The target is Type VI secretion protein from Neisseria; the sequence may be one domain of it.

Target sequence: MEINRLKNKFYLSVFIILLSNSISSYAKSNEIIKNRQLLKNYGIAHCIAKFGEGEWLKKDLGNAKSLYFQAGSYHGDALKHIDRYFGKEMANSKEADSENNPLIFHKCLTIYNSPKYQKFINGLVK

Starting binder, a nanobody, numbered straight along the chain: QVQLVESGGGLVQPGRSLRLSCAASGYSDILFFMAWYRQAPGKQRELVASIMLSGSANYADSVKGRFTISRDNGKNTVYLQMNSLKPEDTAVYYCNVNGSDYWGQGTQVTVSS

In silico complex, binder last:
Amino acid sequence: MEINRLKNKFYLSVFIILLSNSISSYAKSNEIIKNRQLLKNYGIAHCIAKFGEGEWLKKDLGNAKSLYFQAGSYHGDALKHIDRYFGKEMANSKEADSENNPLIFHKCLTIYNSPKYQKFINGLVK
Amino acid sequence: QVQLVESGGGLVQPGRSLRLSCAASGYSDILFFMAWYRQAPGKQRELVASIMLSGSANYADSVKGRFTISRDNGKNTVYLQMNSLKPEDTAVYYCNVNGSDYWGQGTQVTVSS
Repeated sequence: MEINRLKNKFYLSVFIILLSNSISSYAKSNEIIKNRQLLKNYGIAHCIAKFGEGEWLKKDLGNAKSLYFQAGSYHGDALKHIDRYFGKEMANSKEADSENNPLIFHKCLTIYNSPKYQKFINGLVK
Repeated sequence: QVQLVESGGGLVQPGRSLRLSCAASGYSDILFFMAWYRQAPGKQRELVASIMLSGSANYADSVKGRFTISRDNGKNTVYLQMNSLKPEDTAVYYCNVNGSDYWGQGTQVTVSS
């Protein structure tokens, strides 16, 4: 009876430790998903602001970039990598409308929705 | 050419005040985020305060209530009002813009009796 009580306390302690580790891993995974989404959204706001025109639009997108940057915890030179990524992808994009306007919003959104971009984001936020 | 010029540091006694300024130039993007960091000898650079384009500010716990960050969007300049200075505030202070990896020379703040 006393030995069984000690075994039960041991199993409960091990269960609490394992449960605690699982909760910590789940919370970390959710933070990674959140930070990836924020950085991803920063990227499209940056793309449209950099390649588009309009003082009002650039200000509005600058405010959006502030919100996404402040809400997240992505460190280092991630924003520089985002700038280089869209710079390269936009230079390779050749679509235009029938009046030869560059379709900046469409191009930025196409990159944003691409699996390649999502893979790139996942590499920046781990 | 990107340029960050920090100023306003000095040697002051504990309990005194300093006001730091940082003028940013040569940026092609809107300055959506401005911040002050500091680095003491042998320590990593740490965030002190940050301010969004909207004027919303955030502070490290060690400086809350003593330091105030502000910005003048017309001059692309960020300020740090430092009141009730302590010896622990001794560091080189750097501004940062848009979370970039570019850093100026900084401005030395020394708080000593």

Nothing here was measured in a laboratory: the structures were computed, and each effect was called from how a structure prediction model scored the interface.

## Step 1: D29S/F33P/L53F

This step combined three mutations, two in the first binding loop (CDR1) and one in the second (CDR2). D29S replaced an acid with a small polar residue, F33P replaced an aromatic ring with proline, and L53F replaced a branched aliphatic side chain with a ring. The starting binder had no reliably predicted placement on the target, so what the old residues touched could not be said.

D29S/F33P/L53F within the binding region of the binder was predicted to disfavor binding to the target. The starting design stayed the best so far. The variant's placement was no clearer, so no contact explains the drop. One possible reason is that proline stiffens the loop while removing an aromatic surface, but the three mutations cannot be separated.

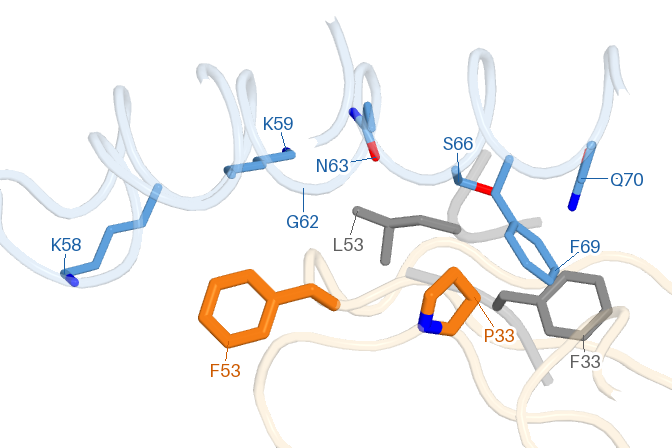
F33P and L53F in close-up, old side chains gray, new ones orange and the target's residues blue, with target Lys58, Lys59, Gly62, Asn63, Ser66, Phe69 and Gln70 drawn. Here and below, any dashes link polar atoms that lie close in one sampled model; the discussion ignores those that don't recur across predictions.

## Step 2: F33I/S54N/D101S

Working again from the starting design, this step touched all three loops. F33I exchanged a ring for a smaller aliphatic chain in CDR1, S54N lengthened a polar side chain in CDR2, and D101S removed a negative charge from CDR3. The old contacts were still unknown.

Against the best design so far, F33I/S54N/D101S likely loses on binding. The starting design was kept once more. The model gave no trustworthy position for the new residues either, so the result has no structural explanation. Losing the aromatic surface of Phe33 may have contributed, but that is only a guess.

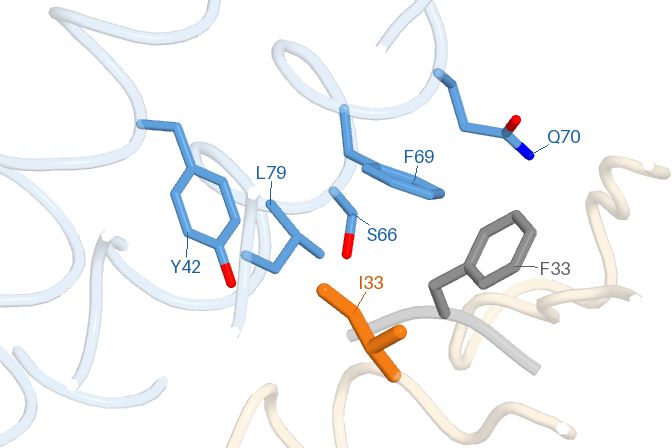
F33I in close-up, with target Tyr42, Ser66, Phe69, Gln70 and Leu79 drawn.

## Step 3: M52F/S56I/G99R

Two of these mutations sat in CDR2: M52F swapped a flexible hydrophobic chain for a ring, and S56I swapped a small polar residue for a greasy one. The third, G99R, put a long, positively charged side chain in CDR3 where there had been none. Again, the old residues had no dependable contacts to compare.

Here's the takeaway for M52F/S56I/G99R: predicted binding improves. All three mutations were carried forward.

The binder now had a readable pose. The side chain of Arg99 hydrogen-bonded to the backbone of target Phe69, Gly72 and Tyr74 and lay against Phe69 and Ser73, while its own backbone paired with that of Gly76. Phe52 packed against target Gln70, which Ile56 only grazed. The likely reason is arginine's reach and its several hydrogen-bonding groups, though the step does not isolate it.

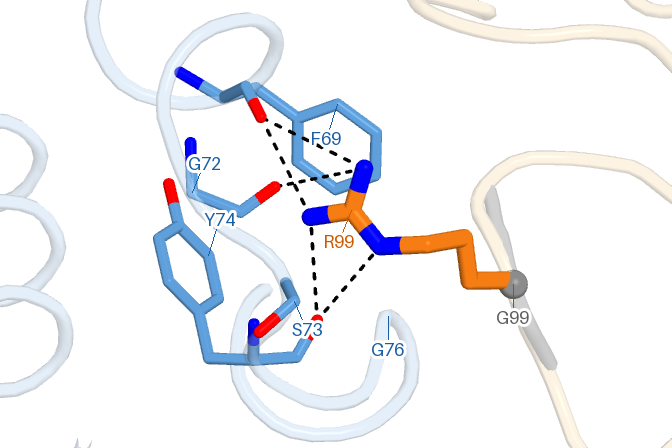
G99R in close-up, the old binder laid onto the new pose, with target Phe69, Gly72, Ser73, Tyr74 and Gly76 drawn.

## Step 4: S54D/I56T/R99G

S54D added a negative charge in CDR2, I56T made a hydrophobic position more polar, and R99G took the arginine side chain away again. Before the change, binder Ser54 and Ile56 each made only slight contact with target Gln70, whereas Arg99 held the Phe69 to Gly76 stretch through the bonds described above.

When S54D/I56T/R99G was introduced into the best design so far, predicted binding to the target was greatly weakened. The three mutations were dropped.

The confident pose disappeared, so there were no new contacts to read. Glycine has no side chain with which to replace arginine's hydrogen bonds, which plausibly accounts for much of the loss, although the other two mutations may have added to it.

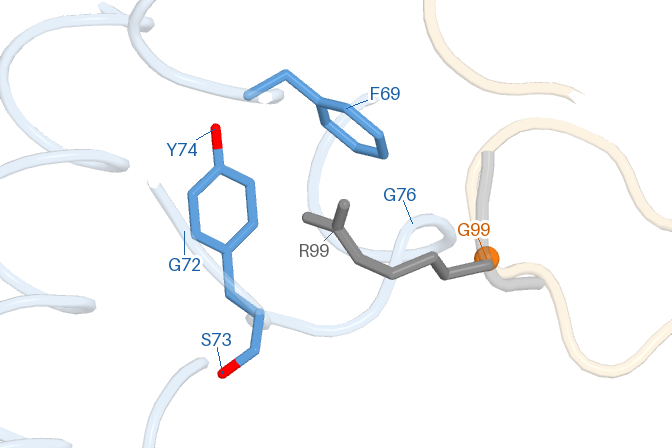
R99G in close-up, the variant laid onto the earlier design's pose, with target Phe69, Gly72, Ser73, Tyr74 and Gly76 drawn.

## Step 5: D29N/F52S/D101N

D29N and D101N each turned an acid into its neutral amide, in CDR1 and CDR3, and F52S cut a CDR2 ring down to a small polar group. In the best design so far, binder Asp29 hydrogen-bonded to target Tyr42 and formed a salt bridge with Lys65. Phe52 packed on Gln70. Asp101 hydrogen-bonded to and packed on His75, but also sat close to Asp77, another negative charge.

D29N/F52S/D101N probably impairs binding, and by a large margin. The best design so far was unchanged.

No replacement contacts could be read with confidence. Asparagine cannot form the salt bridge that Asp29 made, and serine offers little surface for packing; either loss could matter, and the step does not say which weighed more.

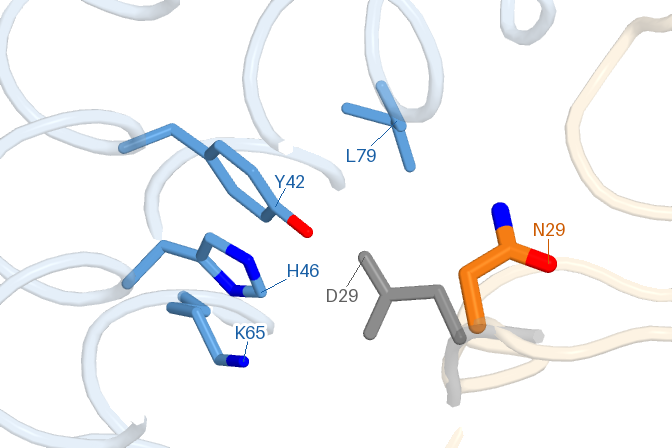
D29N in close-up, the variant laid onto the earlier design's pose, with target Tyr42, His46, Lys65 and Leu79 drawn.

## Step 6: F52S/R99H

F52S returned, this time beside R99H, which exchanged arginine for a shorter, ring-shaped side chain in CDR3. Phe52 of the binder had been packing on target Gln70, and Arg99 had been bonding to the backbone of Phe69, Gly72 and Tyr74.

F52S/R99H within the binding region of the binder was predicted to disfavor binding to the target strongly. Neither mutation was kept.

The variant had no settled pose. Histidine is shorter than arginine and has fewer hydrogen-bonding groups, so it probably could not serve the same spread of backbone positions. The smaller residue at 52 may share the blame.

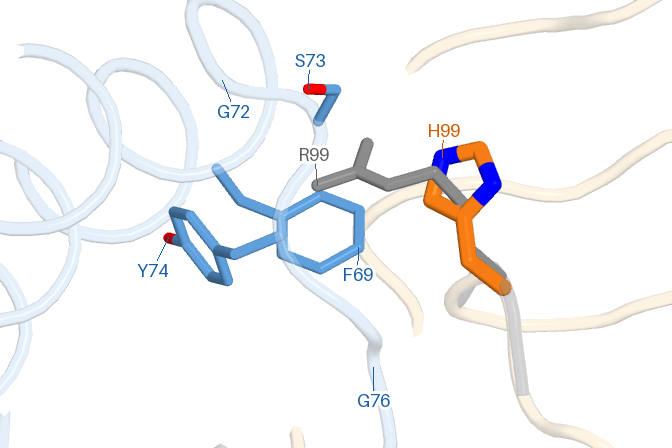
R99H in close-up, the variant laid onto the earlier design's pose, with target Phe69, Gly72, Ser73, Tyr74 and Gly76 drawn.

## Step 7: D29E/D101S

D29E kept the negative charge in CDR1 but lengthened the side chain. D101S removed the CDR3 acid. Asp29 had been bonded to target Tyr42 and Lys65, and Asp101 had been touching His75 with target Asp77 uncomfortably near.

Against the best design so far, D29E/D101S likely wins on binding. Both mutations were carried forward.

Glu29 gave up the old bonds and made only light contact with target Gly76, Leu79 and Lys80. Ser101 hydrogen-bonded to Asp77 through both its backbone and its side chain, and the backbone of Arg99 gained a bond to His75. Replacing a repelling acid with a neutral polar group beside Asp77 is the likeliest reason, though the two mutations were not tested apart.

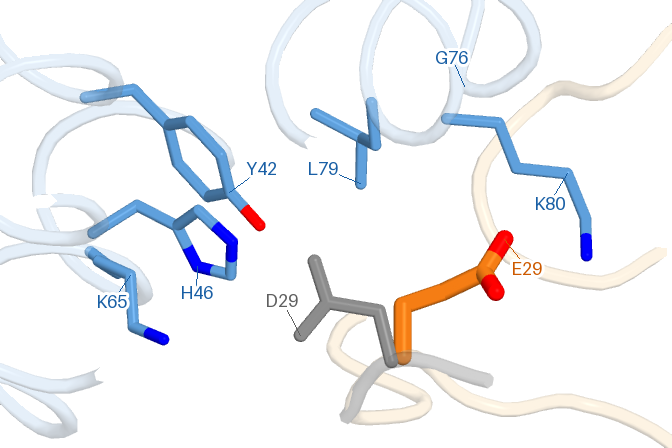
D29E in close-up, with target Tyr42, His46, Lys65, Gly76, Leu79 and Lys80 drawn.

## Step 8: F33M/S100T

F33M replaced a CDR1 ring with a flexible hydrophobic chain, and S100T added one methyl group in CDR3. Phe33 had packed on target Phe69; Ser100 had only brushed Gly76 and Asp77.

Here's the takeaway for F33M/S100T: predicted binding improves. Both mutations joined the best design so far.

Met33 still packed on target Phe69, and Thr100 now packed properly on Gly76. Elsewhere, binder Phe52 reached Phe69 as well as Gln70, and Ser54 gained a hydrogen bond to Gln70. Threonine's extra methyl group probably helped the fit against Gly76, but the share owed to each mutation is unknown.

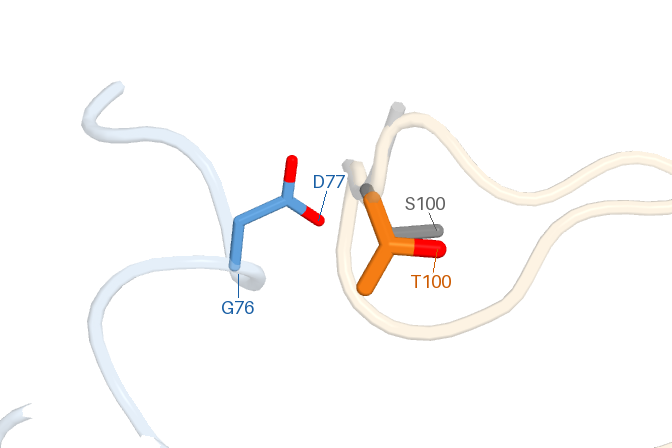
S100T in close-up, with target Gly76 and Asp77 drawn.

## Step 9: F52L/I56S/R99K

In CDR2, F52L replaced a ring with an aliphatic chain and I56S made a greasy position polar. In CDR3, R99K kept the positive charge but changed the group that carries it. Phe52 had packed on target Phe69 and Gln70, Ile56 had barely met Gln70, and Arg99 had its full network from Phe69 to Gly76.

When F52L/I56S/R99K was introduced into the best design so far, predicted binding to the target was greatly weakened. All three were discarded.

The pose was lost, and with it any view of new contacts. Lysine carries arginine's charge but has a single nitrogen at its tip, so it probably could not bond to as many backbone positions. If so, charge alone is not enough at position 99.

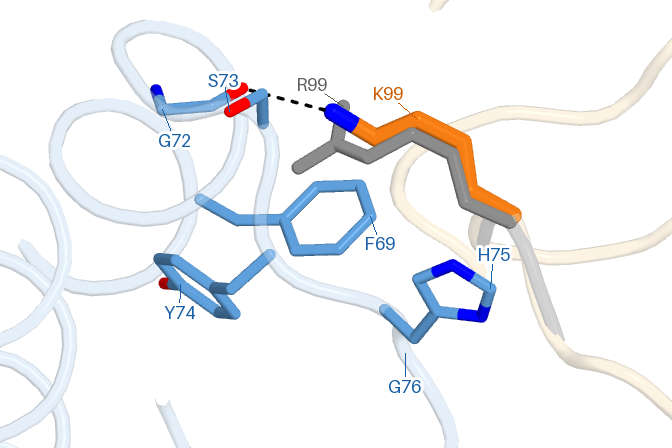
R99K in close-up, with target Phe69, Gly72, Ser73, Tyr74, His75 and Gly76 drawn.

## Step 10: F52Y/N98D

F52Y added a hydroxyl to the CDR2 ring, and N98D gave CDR3 a negative charge. Phe52 had packed on target Phe69 and Gln70. Asn98 had packed on Phe69 and paired backbone to backbone with Gly76.

F52Y/N98D probably impairs binding. The best design so far stood.

Asp98 kept both of the contacts Asn98 had made. Tyr52 kept Gln70 but lost Phe69, and the hydrogen bond from binder Ser54 to Gln70 disappeared too. The more polar ring may sit less well against target Phe69, but a cost from the new charge at 98 cannot be excluded.

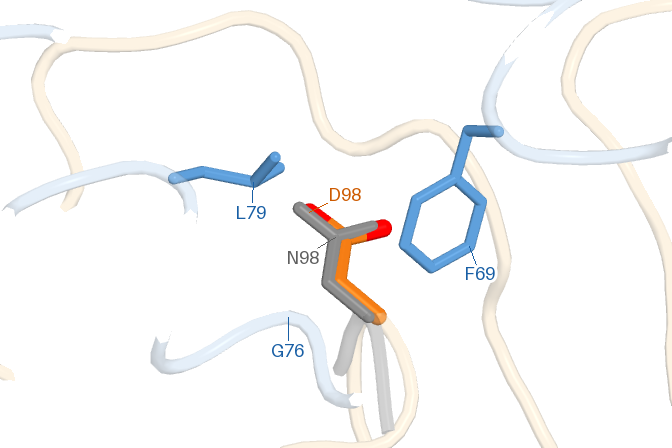
N98D in close-up, with target Phe69, Gly76 and Leu79 drawn.

## Step 11: N98Y/T100S

Both mutations were in CDR3: N98Y put a bulky ring in place of a compact amide, and T100S removed a methyl group. Asn98 had packed on target Phe69 and paired with the Gly76 backbone, and Thr100 had packed on Gly76.

N98Y/T100S within the binding region of the binder was predicted to disfavor binding to the target strongly. The best design so far kept Asn98 and Thr100.

No confident arrangement remained to inspect. Tyrosine is much larger than asparagine and may have been too big for this close-packed spot; the shorter residue at 100 could also have cost something.

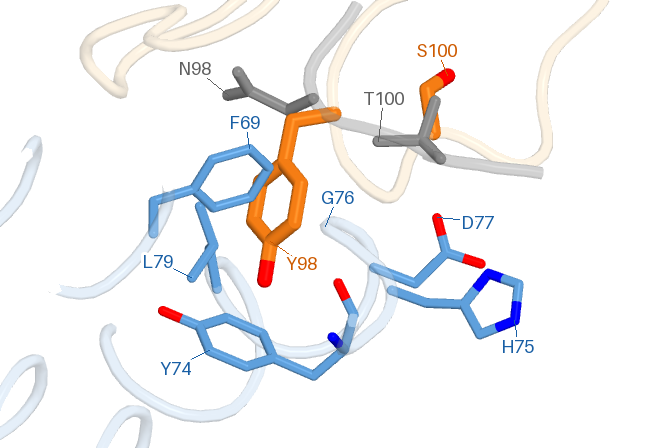
N98Y and T100S in close-up, the variant laid onto the earlier design's pose, with target Phe69, Tyr74, His75, Gly76, Asp77 and Leu79 drawn.

## Step 12: I30S/F52M/S54N

I30S made a CDR1 position polar, F52M restored the starting residue in CDR2, and S54N extended a polar side chain beside it. Ile30 had only skimmed target Gly62 and Lys65. Phe52 had packed on Phe69 and Gln70, and Ser54 had hydrogen-bonded to Gln70.

Against the best design so far, I30S/F52M/S54N likely ties on binding. With no gain, the mutations were not carried forward.

Ser30 had no lasting contact with the target. Met52 still packed on Gln70 but not on Phe69, and Asn54 kept the hydrogen bond to Gln70. Methionine is also hydrophobic, which may be why the swap cost so little, although small effects could have cancelled.

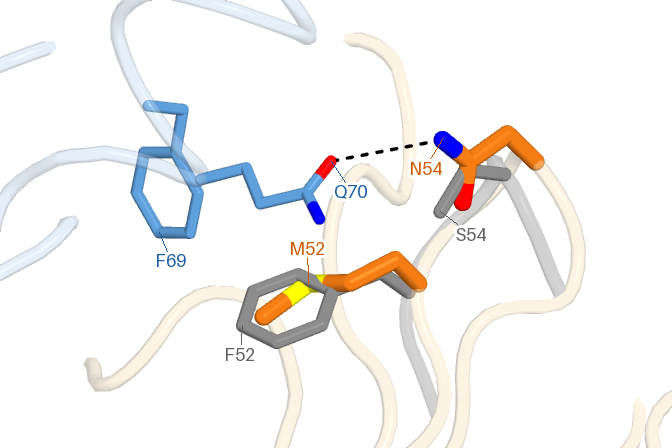
F52M and S54N in close-up, with target Phe69 and Gln70 drawn.

## Step 13: E29K/F32Y

Both mutations were in CDR1. E29K reversed a charge, and F32Y added a hydroxyl to a ring. Glu29 had made light contact with target Leu79 and Lys80. Phe32 was far more deeply engaged, packing on Tyr42, Lys65, Ser66, Phe69 and Leu79.

Here's the takeaway for E29K/F32Y: predicted binding deteriorates sharply. The best design so far was left as it was.

The model no longer placed the binder with confidence. A lysine at 29 would bring positive charge near target Lys80, so repulsion is a reasonable suspicion, but the added hydroxyl at 32 could equally have done harm.

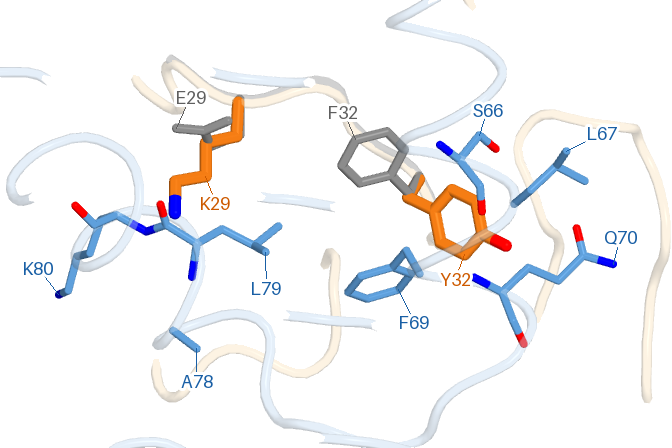
F32Y and E29K in close-up, the variant laid onto the earlier design's pose, with target Ser66, Leu67, Phe69, Gln70, Ala78, Leu79 and Lys80 drawn.

## Step 14: S28T/I30S/A57T

S28T and I30S changed CDR1, and A57T changed CDR2. All three left small or medium polar residues in place. Ser28 and Ala57 had no steady contact with the target, and Ile30 only a faint one with Gly62 and Lys65.

When S28T/I30S/A57T was introduced into the best design so far, predicted binding to the target was improved. All three were carried forward.

None of the new residues held a steady contact with the target, and Phe52 even lost its packing on target Phe69. The contacts therefore do not explain the gain.

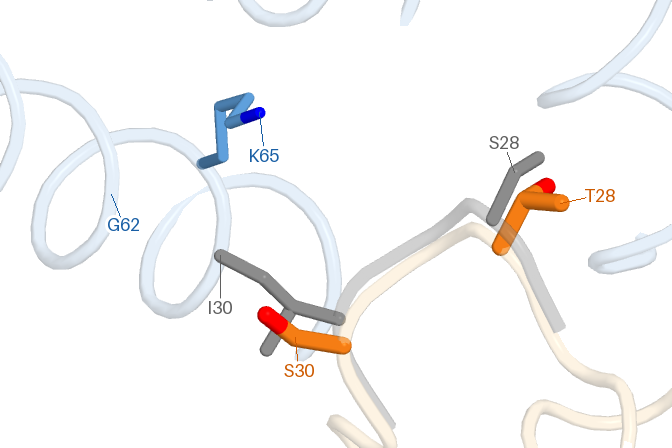
I30S and S28T in close-up, with target Gly62 and Lys65 drawn.

## Step 15: F52T/T100Q

F52T replaced the CDR2 ring with a small, partly polar side chain, and T100Q lengthened the CDR3 side chain. Phe52 had been packing on target Gln70, and Thr100 on Gly76.

F52T/T100Q probably impairs binding. The mutations were set aside.

Thr52 still packed on Gln70, and Gln100 packed on Gly76 and also on Asp77. Other contacts vanished: Glu29 with target Leu79, Met33 with Phe69, and the hydrogen bond from Ser54 to Gln70. The smaller residue at 52 may have left its neighbors less well supported, so a contact gained in one place did not make up for losses elsewhere.

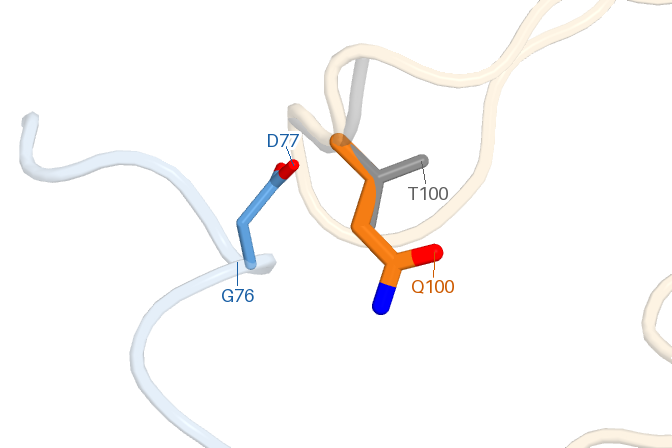
T100Q in close-up, with target Gly76 and Asp77 drawn.

## Step 16: F32G/I56T/R99Q

F32G removed a whole ring from CDR1, I56T made a CDR2 position more polar, and R99Q replaced arginine with a shorter, uncharged side chain in CDR3. Phe32 had packed on five target residues, from Tyr42 to Leu79. Ile56 had barely touched Gln70, and Arg99 had bonded along the Phe69 to Gly76 stretch.

F32G/I56T/R99Q within the binding region of the binder was predicted to disfavor binding to the target strongly. The best design so far did not change.

No reliable pose survived. Losing the ring at 32 and the arginine at 99 together removed two of the broadest sets of contacts, which probably explains the size of the drop, but not how it divides.

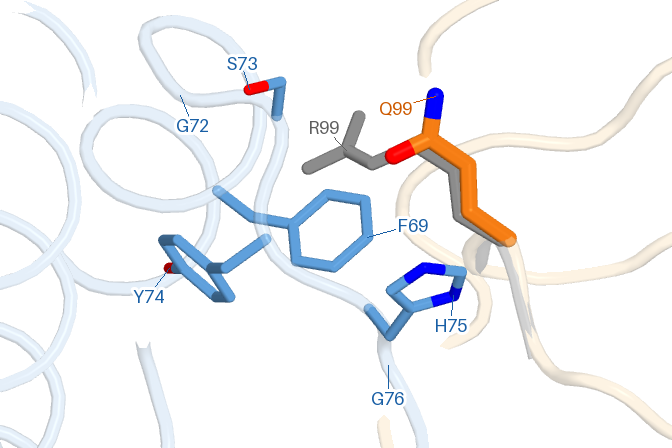
R99Q in close-up, the variant laid onto the earlier design's pose, with target Phe69, Gly72, Ser73, Tyr74, His75 and Gly76 drawn.

## Step 17: E29D/F32M/L53I

E29D shortened the acid in CDR1, F32M replaced the ring with a flexible chain, and L53I reshaped an aliphatic side chain in CDR2. Glu29 had packed on target Leu79, Phe32 on Tyr42, Lys65, Ser66, Phe69 and Leu79, and Leu53 had only just reached Ser66.

Against the best design so far, E29D/F32M/L53I likely loses on binding. None of the three was kept.

Met32 held on to target Tyr42, Ser66 and Phe69 but lost Lys65 and Leu79. Asp29 touched Tyr42 and Leu79 only lightly, and Ile53 was no better engaged than Leu53. The likely reason is that methionine does not cover the surface that the flat ring did, with the shorter acid perhaps adding to the loss.

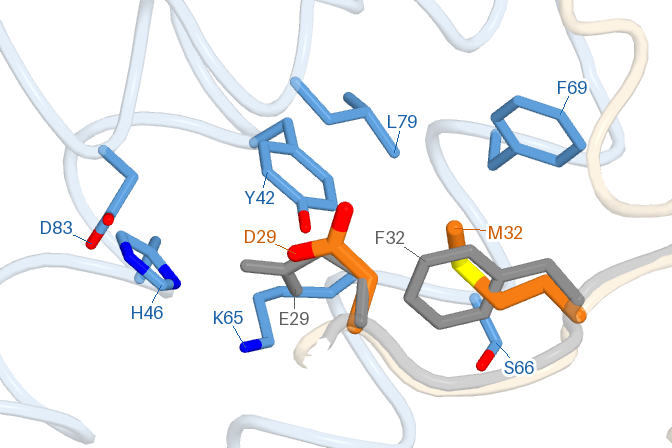
F32M and E29D in close-up, with target Tyr42, His46, Lys65, Ser66, Phe69, Leu79 and Asp83 drawn.

## What this target wants from a binder

The overall best was the design reached at step 14. It was predicted to be far better than the start, with a moderately confident interface.

Final binder: QVQLVESGGGLVQPGRSLRLSCAASGYTESLFMMAWYRQAPGKQRELVASIFLSGITNYADSVKGRFTISRDNGKNTVYLQMNSLKPEDTAVYYCNVNRTSYWGQGTQVTVSS

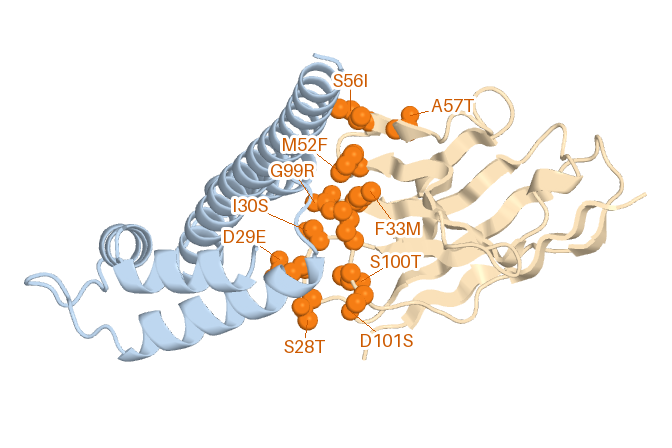
The whole final complex, target pale blue and binder pale orange, with the side chains that differ from the start shown as orange spheres.

The predictions favor a binder that covers the target's hydrophobic patch around Phe69 and Leu79 while bonding to the exposed backbone from Phe69 through Gly76.

Position 99 calls for arginine. Glycine, histidine, lysine and glutamine all came with large predicted losses, always alongside other mutations, so the case is consistent rather than proven. Position 32 favors phenylalanine: tyrosine, glycine and methionine all accompanied losses, the mildest with methionine.

Position 52 favors a sizable hydrophobic side chain. Phenylalanine served well and methionine roughly tied, while serine, threonine, leucine and tyrosine appeared only in losing combinations. At 33, methionine packs on Phe69 and was part of a gain, whereas proline and isoleucine were part of losses.

Near target Asp77, serine at 101 is favored over an acid once arginine is at 99; the same serine did not rescue the starting design. Next to it, threonine at 100 suits Gly76, and asparagine at 98 is the safest choice. At 54, a small polar residue that can bond to Gln70 is enough, and serine and asparagine both managed it. At 29, glutamate is favored and lysine looks risky beside Lys80.

Polar residues at 28, 30 and 57 went with a gain that the contacts do not explain, so that lesson should be held loosely. Above all, the predictions advise against trading away Arg99 or the ring at 32 for a small contact elsewhere.